The binder covered a surface of an ankyrin repeat domain-containing protein from Enterobacteriaceae where a loop bearing tyrosine, arginine and methionine adjoins helices with exposed hydrophobic and charged side chains. The starting design was a 64-residue minibinder with two helices. All structures and binding outcomes were computed, and none was tested by experiment.

Target sequence: MSNIIMLSESNNDNGELVYVDNNLLTKFIEDFENKSIDENNYPKYYEALMNTVYEKPSLDHFGNIDNDFNAISILTSDAFYRVDMNAFKTGETDEYGDHIYSYDFSLQKNSIFNKDYLFDDEKVIQDFILENLEEKNNDELRDFLENNPEALHYTQSSKIADFLLDSGVNPEVNNYRMCNALEERLFNCNNQPKNNFMGEDMLIMKKLIDHGVDYQRVLNVLPDNVKSYAIQNEQENILSKIESENNEPKRKPRI

Starting binder sequence: SEQEELYRFFFEKDEQGYNEVQEQLDNLDEDDVEEREKLLRRLVTLTRYIMYFAPQIEIIEEQQ

Backbone model:
Amino acid sequence: MSNIIMLSESNNDNGELVYVDNNLLTKFIEDFENKSIDENNYPKYYEALMNTVYEKPSLDHFGNIDNDFNAISILTSDAFYRVDMNAFKTGETDEYGDHIYSYDFSLQKNSIFNKDYLFDDEKVIQDFILENLEEKNNDELRDFLENNPEALHYTQSSKIADFLLDSGVNPEVNNYRMCNALEERLFNCNNQPKNNFMGEDMLIMKKLIDHGVDYQRVLNVLPDNVKSYAIQNEQENILSKIESENNEPKRKPRI
Amino acid sequence: SEQEELYRFFFEKDEQGYNEVQEQLDNLDEDDVEEREKLLRRLVTLTRYIMYFAPQIEIIEEQQ
């Protein structure tokens, strides 16, 4: 199965989405998991992935790094992998007068759904994630959800949110910030104008309300169209409950 | 105001989260290096949020 990669340079946000040969990616992930990525193999991985993305190599072995930061970000079907490389001048120079650098590598393996790096805000990435989710058997899906407990909290796709909710993901489960999926999404939407009525976040909030998430503690601060939806949904649930109680069939007690 | 109410809500949540993660860290087996690193990163994030929100709502939660 293909995977999606992103390359970043010097905090540059122009990473490209490219499907990668499984052999190259398998080797990179193996070295990542063994914590054996260093100055000896990182430039080779970066160059090989850069050739895949841009069809034009632009780095040599750290001698051409104009900035103090590079990163490799890889989205797989199972996790988000990131390697940050930071270069620091030692204060020494070589025999040609060029600066000698030391390097620090930060390796992070994260949930696919991460508040600090929202991969699924583009349709191509959303389709990739959803297709991989739909192909999972029950055991694979269970393992995925256990490793991605904040999927509903952070997904930028209403289609992925539908899949998760239809698969039985509980919108009331708190993340480590003690927020349910609606409350955490409200935090992330606080950076947007209050009158943004048709954003994907607003659609997902309504879906969470449809699935019974508790909104009462944040009702006063919900965006107006979500607040109105919650009130209407509550009225419809009250009416449906009254009708069901009037027409409820008799049930035999279980012995 | 709505903005102050929102800041207070998240401040209280992040304080609760800090206490929960700290308890998990205190009970964690030292051999579980990956889980320990994850919990430490969460404490850093929670501390950063708490320190951001406290001045906004004029609530003083002193750390030594």
């Amino acid at each position: 199965m293909s995977n999606i990669i992103m390359l970043s340079e010097s905090n540059n946000d122009n990473g490209e989405l490219v499907y990668v040969d499984n052999n190259l990616l398998t080797k990179f992930i193996e070295d990542f998991e063994n914590k054996s990525i260093d100055e000896n193999n990182y430039p080779k991985y970066y160059e090989a992935l850069m050739n895949t993305v841009y069809e034009k190599p632009s780095l040599d072995h750290f001698g051409n790094i104009d900035n103090d930061f590079n990163a490799i970000s890889i989205l797989t079907s199972d996790a988000f992998y990131r390697v940050d490389m930071n270069a620091f001048k030692t204060g020494e120079t070589d025999e040609y007068g060029d600066h000698i650098y030391s390097y620090d590598f930060s390796l992070q393996k994260n949930s696919i759904f991460n508040k600090d790096y929202l991969f699924d805000d583009e349709k191509v990435i959303q389709d990739f994630i959803l297709e991989n989710l739909e192909e999972k058997n029950n055991d694979e899906l269970r393992d995925f959800l256990e490793n991605n407990p904040e999927a509903l909290h952070y997904t930028q796709s209403s289609k992925i949110a539908d899949f998760l909710l239809d698969s039985g993901v509980n919108p009331e489960v708190n993340n480590y910030r003690m927020c349910n999926a609606l409350e955490e999404r409200l935090f992330n939407c606080n950076n947007q104008p209050k009158n943004n009525f048709m954003g994907e976040d607003m659609l997902i909030m309504k879906k969470l309300i449809d699935h019974g998430v508790d909104y009462q503690r944040v009702l006063n601060v919900l965006p107006d169209n979500v607040k109105s939806y919650a009130i209407q949904n509550e009225q419809e649930n009250i009416l449906s409950k009254i009708e069901s109680e009037n027409n409820e069939p008799k049930r035999k007690p279980r012995i | 105001s709505e903005q102050e109410e929102l800041y207070r809500f998240f401040f209280e949540k992040d304080e609760q989260g800090y206490n929960e993660v700290q308890e998990q860290l205190d009970n964690l087996d030292e051999d579980d290096v990956e889980e320990r690193e994850k919990l430490l990163r969460r404490l850093v994030t929670l501390t950063r949020y708490i320190m951001y929100f406290a001045p906004q709502i004029e609530i003083i939660e002193e750390q030594q």

For the variant combining lysine 13 to proline, arginine 42 to asparagine and leucine 46 to glutamate, the predicted strength of binding shrank sharply. No reliable pose emerged. In the starting design, binder Lys13 had hydrogen-bonded to the backbone of target Met178, while binder Arg42 and Leu46 lay against target Tyr176. Proline cannot donate that bond and disrupts helices, and the other mutations reduced nonpolar contact surface, so any of them may have contributed.

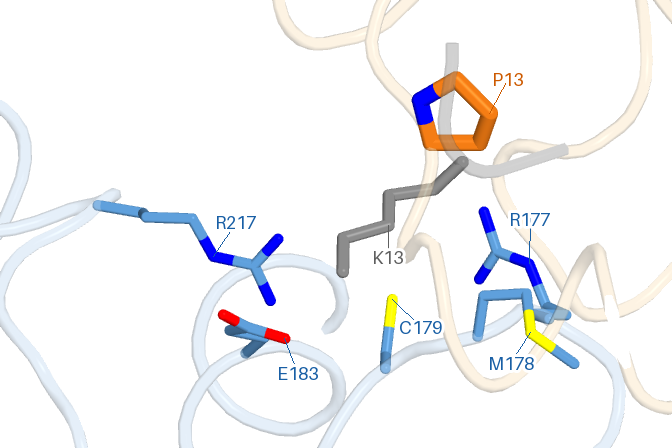
Lysine 13 to proline, overlaid on the earlier pose near target Arg177, Met178 and Cys179, with the old side chain gray, the new one orange and target residues blue. Each close-up shows one of several predicted models, with close polar atoms joined by dashes; the text goes by what most predictions agree on, which may be fewer bonds.

Changing glutamine 3 to asparagine and arginine 42 to glutamine loosened the binder's modelled hold on the target. The complex could not be placed with confidence. Binder Gln3 had made no consistent contact, so shortening the side chain that rested on target Tyr176 was the likelier cause.

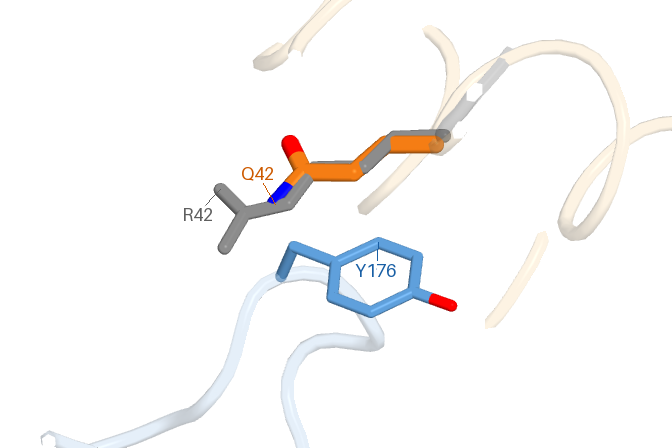
Arginine 42 to glutamine, overlaid on the earlier pose beside target Tyr176.

With aspartate 14 to lysine and tyrosine 49 to glutamine, the binder was predicted to engage the target far less readily. Its position became uncertain. Binder Asp14 had formed a salt bridge with target Arg177, which lysine would be expected to repel. Glutamine also lacked the ring that binder Tyr49 had laid against target Lys115, Arg177 and Phe187.

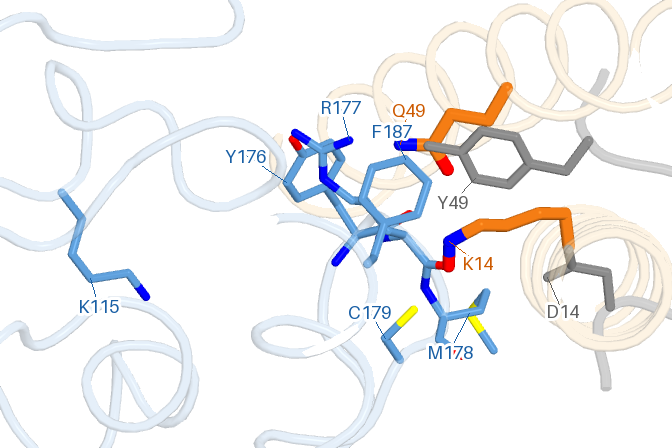
Tyrosine 49 to glutamine and aspartate 14 to lysine, with target Lys115, Arg177 and Phe187.

For the glutamine 16 to glutamate and tyrosine 49 to phenylalanine variant, predicted binding strength persisted at about the same level. In a shifted pose, binder Glu16 still touched target Met178, and binder Phe49 kept target Arg177 and Phe187 while leaving Lys115. The ring thus appeared more important than its hydroxyl. Neither mutation was retained.

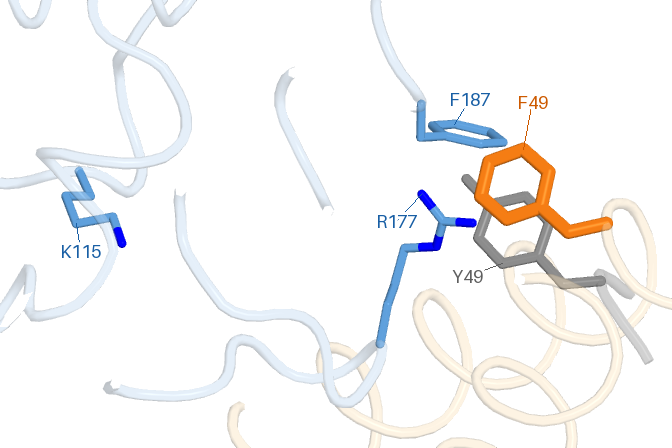
Tyrosine 49 to phenylalanine, with target Lys115, Arg177 and Phe187.

Changing glutamate 5 to arginine and aspartate 14 to asparagine left the computed hold neither appreciably tighter nor looser. Binder Asn14 replaced the salt bridge to target Arg177 with a hydrogen bond, suggesting that a negative charge was dispensable there. Binder Arg5 gave up target Val221 and only grazed Asn220. As the pose moved, binder Phe10 left target Cys179 and Glu183, and binder Tyr49 left target Arg177. The starting design remained the baseline.

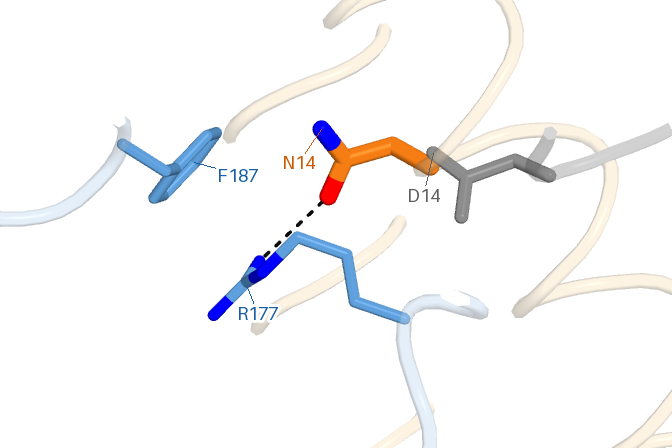
Aspartate 14 to asparagine, with target Arg177 and Phe187.

Carrying glutamate 5 to phenylalanine and glycine 17 to arginine, the binder was expected to bind much less readily. No dependable arrangement was found. Binder Glu5 had rested on target Val221, and binder Gly17 had just brushed target Tyr176 and Met178. A long arginine in place of glycine may have crowded that loop, although the phenylalanine could also have interfered.

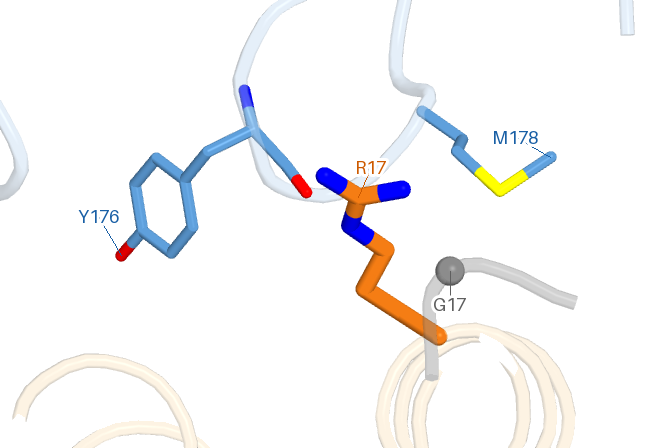
Glycine 17 to arginine, with target Tyr176 and Met178.

For the threonine 45 to glutamate and tyrosine 49 to aspartate variant, predicted binding strength fell steeply. The docking was unresolved. Binder Thr45 had only skimmed target Lys115 and Tyr176, whereas binder Tyr49 had packed against target Arg177 and Phe187. Exchanging that ring for a short, charged group beside a hydrophobic residue was a plausible cause.

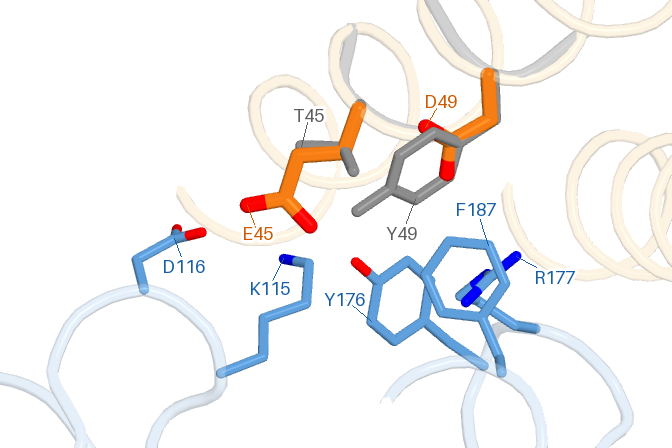
Tyrosine 49 to aspartate and threonine 45 to glutamate, overlaid on the earlier pose near target Lys115, Tyr176, Arg177 and Phe187.

Changing aspartate 14 to asparagine, glutamine 16 to leucine and valine 21 to asparagine made the modelled hold much tighter. Binder Asn14 hydrogen-bonded to target Arg177, and binder Leu16 gave target Met178 a nonpolar partner. Binder Asn21 reached the backbone of target Tyr176 with a hydrogen bond, where valine had made no regular contact. In the adjusted pose, target Arg217 gained a salt bridge with binder Glu12 and lost its unfavorable proximity to binder Lys13, although binder Phe10 left target Cys179 and Glu183.

Asn14 had brought no gain in its earlier pairing, which pointed toward the other mutations or the combination. This variant became the baseline.

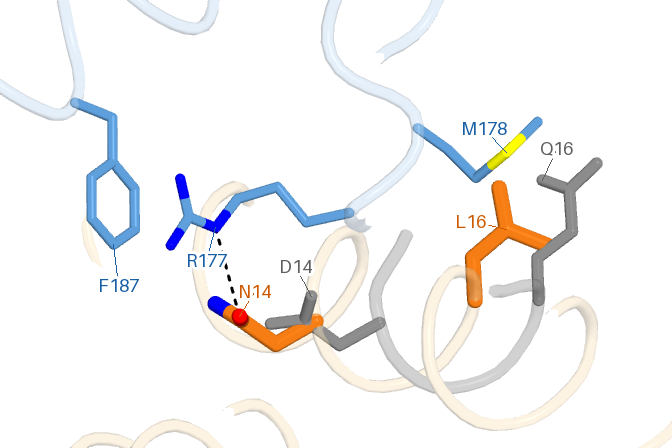
Aspartate 14 to asparagine and glutamine 16 to leucine, with target Arg177, Met178 and Phe187.

With asparagine 14 to serine and threonine 45 to isoleucine, the binder was predicted to associate far less readily. It adopted no trustworthy pose. Serine may have been too short to preserve the hydrogen bond from binder Asn14 to target Arg177. Isoleucine, meanwhile, added bulk and removed a polar group where binder Thr45 had met target Tyr176.

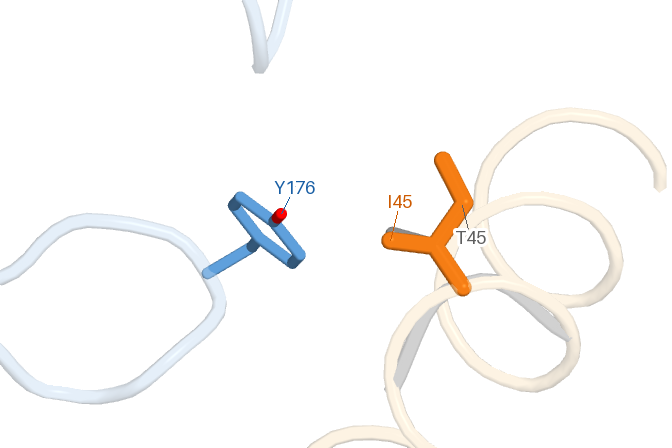
Threonine 45 to isoleucine, overlaid on the earlier pose beside target Tyr176.

For the leucine 6 to threonine and phenylalanine 9 to serine variant, computed binding strength dropped greatly. The binder could not be reliably located. Its Leu6 had covered target Leu186, Asn190 and Val221, and its Phe9 had lain on target Glu183, Arg217 and Val218. Smaller polar side chains probably left this partly hydrophobic patch unfilled.

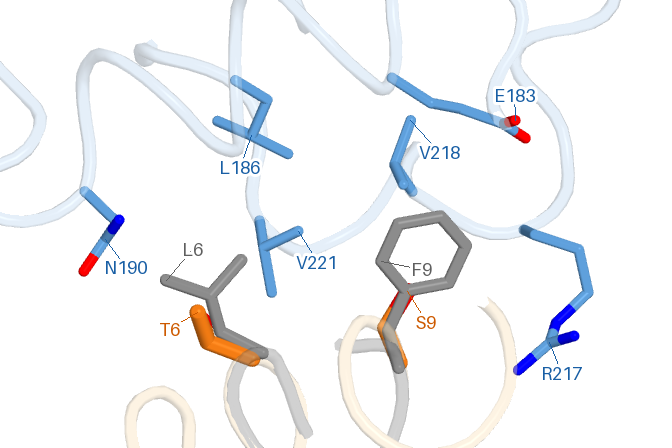
Leucine 6 to threonine and phenylalanine 9 to serine, overlaid on the earlier pose near target Glu183, Leu186, Asn190, Arg217, Val218 and Val221.

Changing leucine 6 to arginine and leucine 46 to tryptophan loosened the predicted hold severely. No convincing complex resulted. Arginine would have brought a charge to target Leu186 and Val221, and tryptophan may have been too large for the space binder Leu46 had occupied against target Tyr176 and Arg177.

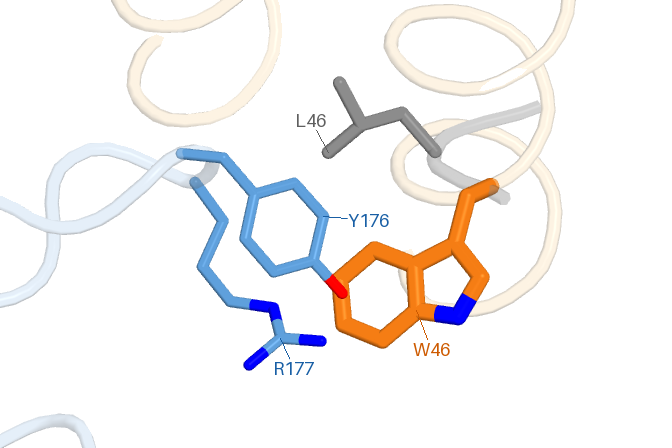
Leucine 46 to tryptophan, overlaid on the earlier pose beside target Tyr176 and Arg177.

Bearing glutamate 20 to arginine, leucine 46 to phenylalanine and phenylalanine 53 to tyrosine, the binder was modelled as binding much less readily. The pose changed, but binder Arg20 stayed on target Met178 and binder Phe46 on target Tyr176 and Arg177. Binder Tyr53 traded packing on target Phe187 for a hydrogen bond to Asn191. Lost aromatic contact or a poorer fit at position 46 may have outweighed that bond.

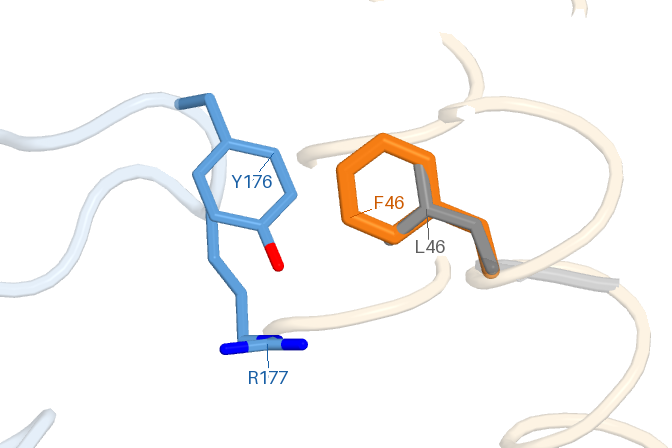
Leucine 46 to phenylalanine beside target Tyr176 and Arg177, with the old binder overlaid on the new pose.

For the glutamate 2 to lysine and glutamate 37 to arginine variant, the predicted strength of binding grew. Binder Glu2 had scarcely reached target Asn220 and Val221, whereas Lys2 packed on Val221 and formed a salt bridge with target Asp224. Position 37 made no stable contact before or after. With the accompanying shift, binder Lys13 met target Arg177 and binder Tyr49 met target Asn191, while binder Leu6 and Phe10 left target Leu186. Better charge matching was a reasonable explanation, and both mutations entered the baseline.

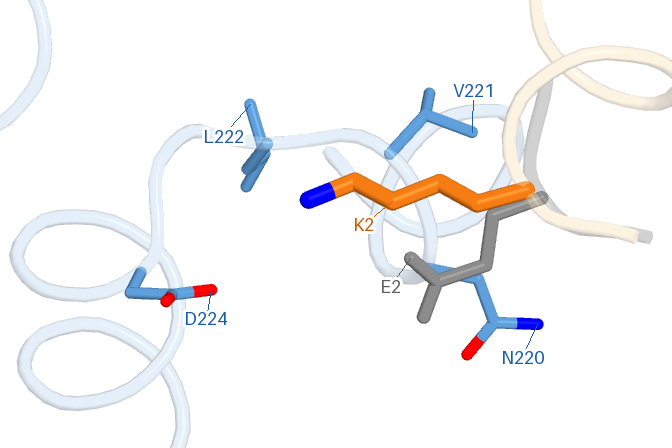
Glutamate 2 to lysine near target Asn220, Val221 and Asp224, with the old binder overlaid on the new pose.

Changing leucine 6 to methionine, arginine 37 to tryptophan and leucine 46 to phenylalanine made the computed hold far looser. In a displaced pose, binder Met6 added target Asn190 to its Val221 contact, binder Trp37 grazed target Tyr19, and binder Phe46 kept target Tyr176 and Arg177. Binder Lys2 gained a hydrogen bond to the backbone of target Leu222. These contacts did not explain the decline, although Phe46 had also appeared in an earlier unfavorable variant.

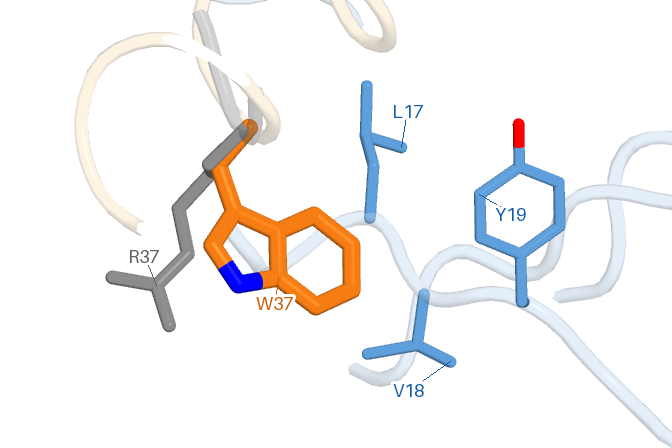
Arginine 37 to tryptophan near target Leu17, Val18 and Tyr19, with the old binder overlaid on the new pose.

With leucine 40 to glutamate, tyrosine 49 to glutamate and methionine 51 to alanine, the binder was expected to attach far less readily. Positions 40 and 51 had no lasting target contact in either form. Binder Glu49 formed a salt bridge with target Arg177 and still touched Phe187, but lost Asn191. The pose moved, separating binder Phe9 and Glu12 from target Arg217 and bringing the like charge of binder Lys13 near it. The new salt bridge apparently could not compensate for losing these contacts and the ring.

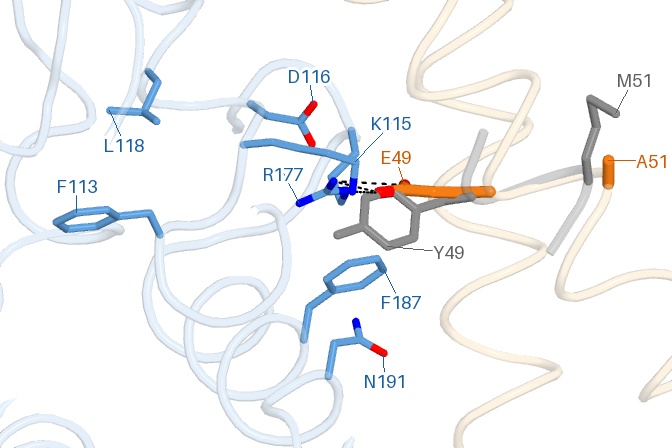
Tyrosine 49 to glutamate and methionine 51 to alanine, with target Phe113, Arg177, Phe187 and Asn191.

For the arginine 42 to tyrosine and threonine 45 to aspartate variant, modelled binding strength increased. Binder Tyr42 preserved the packing on target Tyr176, now with an aromatic ring. Where threonine had made only glancing contact, binder Asp45 packed against and hydrogen-bonded to target Tyr176 and formed a salt bridge with Arg177. This pairing probably helped because it left the ring of binder Tyr49 in place, though the mutations were not assessed separately. Both joined the baseline.

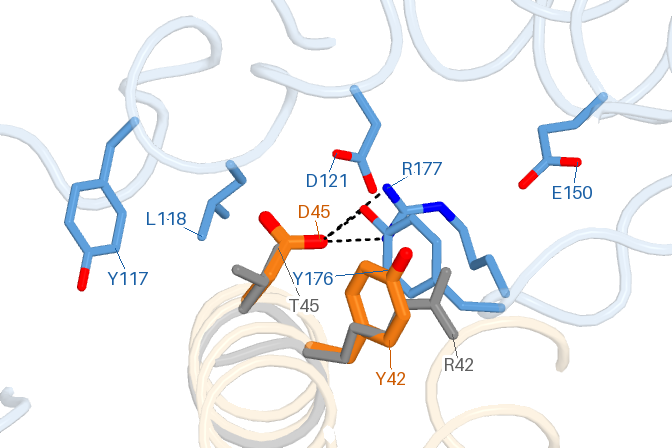
Threonine 45 to aspartate and arginine 42 to tyrosine, with target Tyr176 and Arg177.

Changing leucine 6 to tyrosine, phenylalanine 9 to arginine and arginine 41 to leucine greatly loosened the predicted hold. Binder Tyr6 added packing on target Leu186 and Phe187 and a hydrogen bond to the Leu186 backbone. However, binder Arg9 abandoned target Glu183, Arg217 and Val218 for Phe187, and binder Leu41 could not keep arginine's salt bridge to target Asp120. The shifted pose also separated binder Phe10 from target Asn190 and Asn191, and binder Arg37 from target Asp13. These losses likely outweighed the gains.

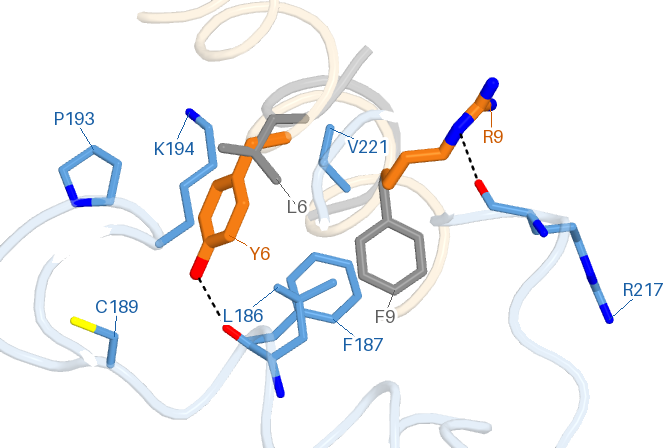
Leucine 6 to tyrosine and phenylalanine 9 to arginine, with target Leu186, Phe187, Arg217 and Val221.

The best design overall therefore carried Lys2, Asn14, Leu16, Asn21, Arg37, Tyr42 and Asp45. Its interface was modelled with confidence, and its predicted binding far exceeded that of the starting design.

Final binder sequence: SKQEELYRFFFEKNELGYNENQEQLDNLDEDDVEERRKLLRYLVDLTRYIMYFAPQIEIIEEQQ

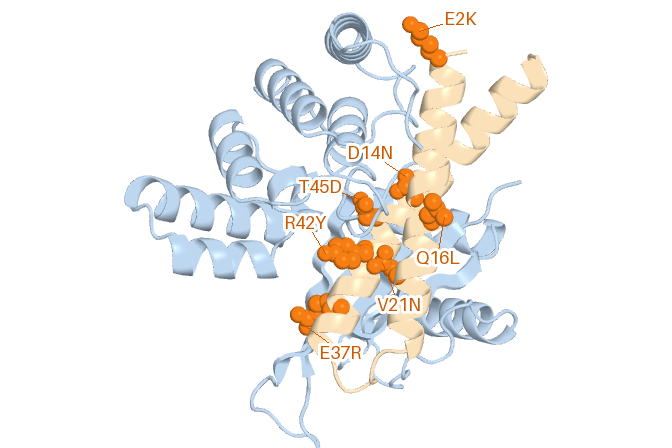
The final complex, with the target pale blue, the binder pale orange and side chains differing from the start as orange spheres.

The predictions favored a binder that gripped the target loop from Tyr176 to Cys179 with both helices. Polar contacts came from binder Lys13 and Asn21 to the loop's backbone, and from Asn14 and Asp45 to the Arg177 side chain. Binder Leu16 packed on target Met178, and binder Tyr42 and Leu46 on target Tyr176. Beside the loop, the models favored aromatic binder residues at 10, 49 and 53 around target Phe187, with binder Leu6 on target Val221 and binder Phe9 on target Val218 and Arg217.

At the margins, they favored complementary charges: binder Glu12 with target Arg217, binder Arg37 with target Asp13, and binder Arg41 with target Asp120. Binder Lys2 was kept, although its salt bridge was not evident in the final model.

With the caveat that mutations were always assessed in combination, the predictions disfavored replacing binder Leu6, Phe9 or Leu46, and losing the ring at 49. They also argued against proline at 13, lysine or serine at 14, a bulky residue at 17 and short amides at 42. A new hydrogen bond or salt bridge was not enough in variants that also gave up established aromatic packing.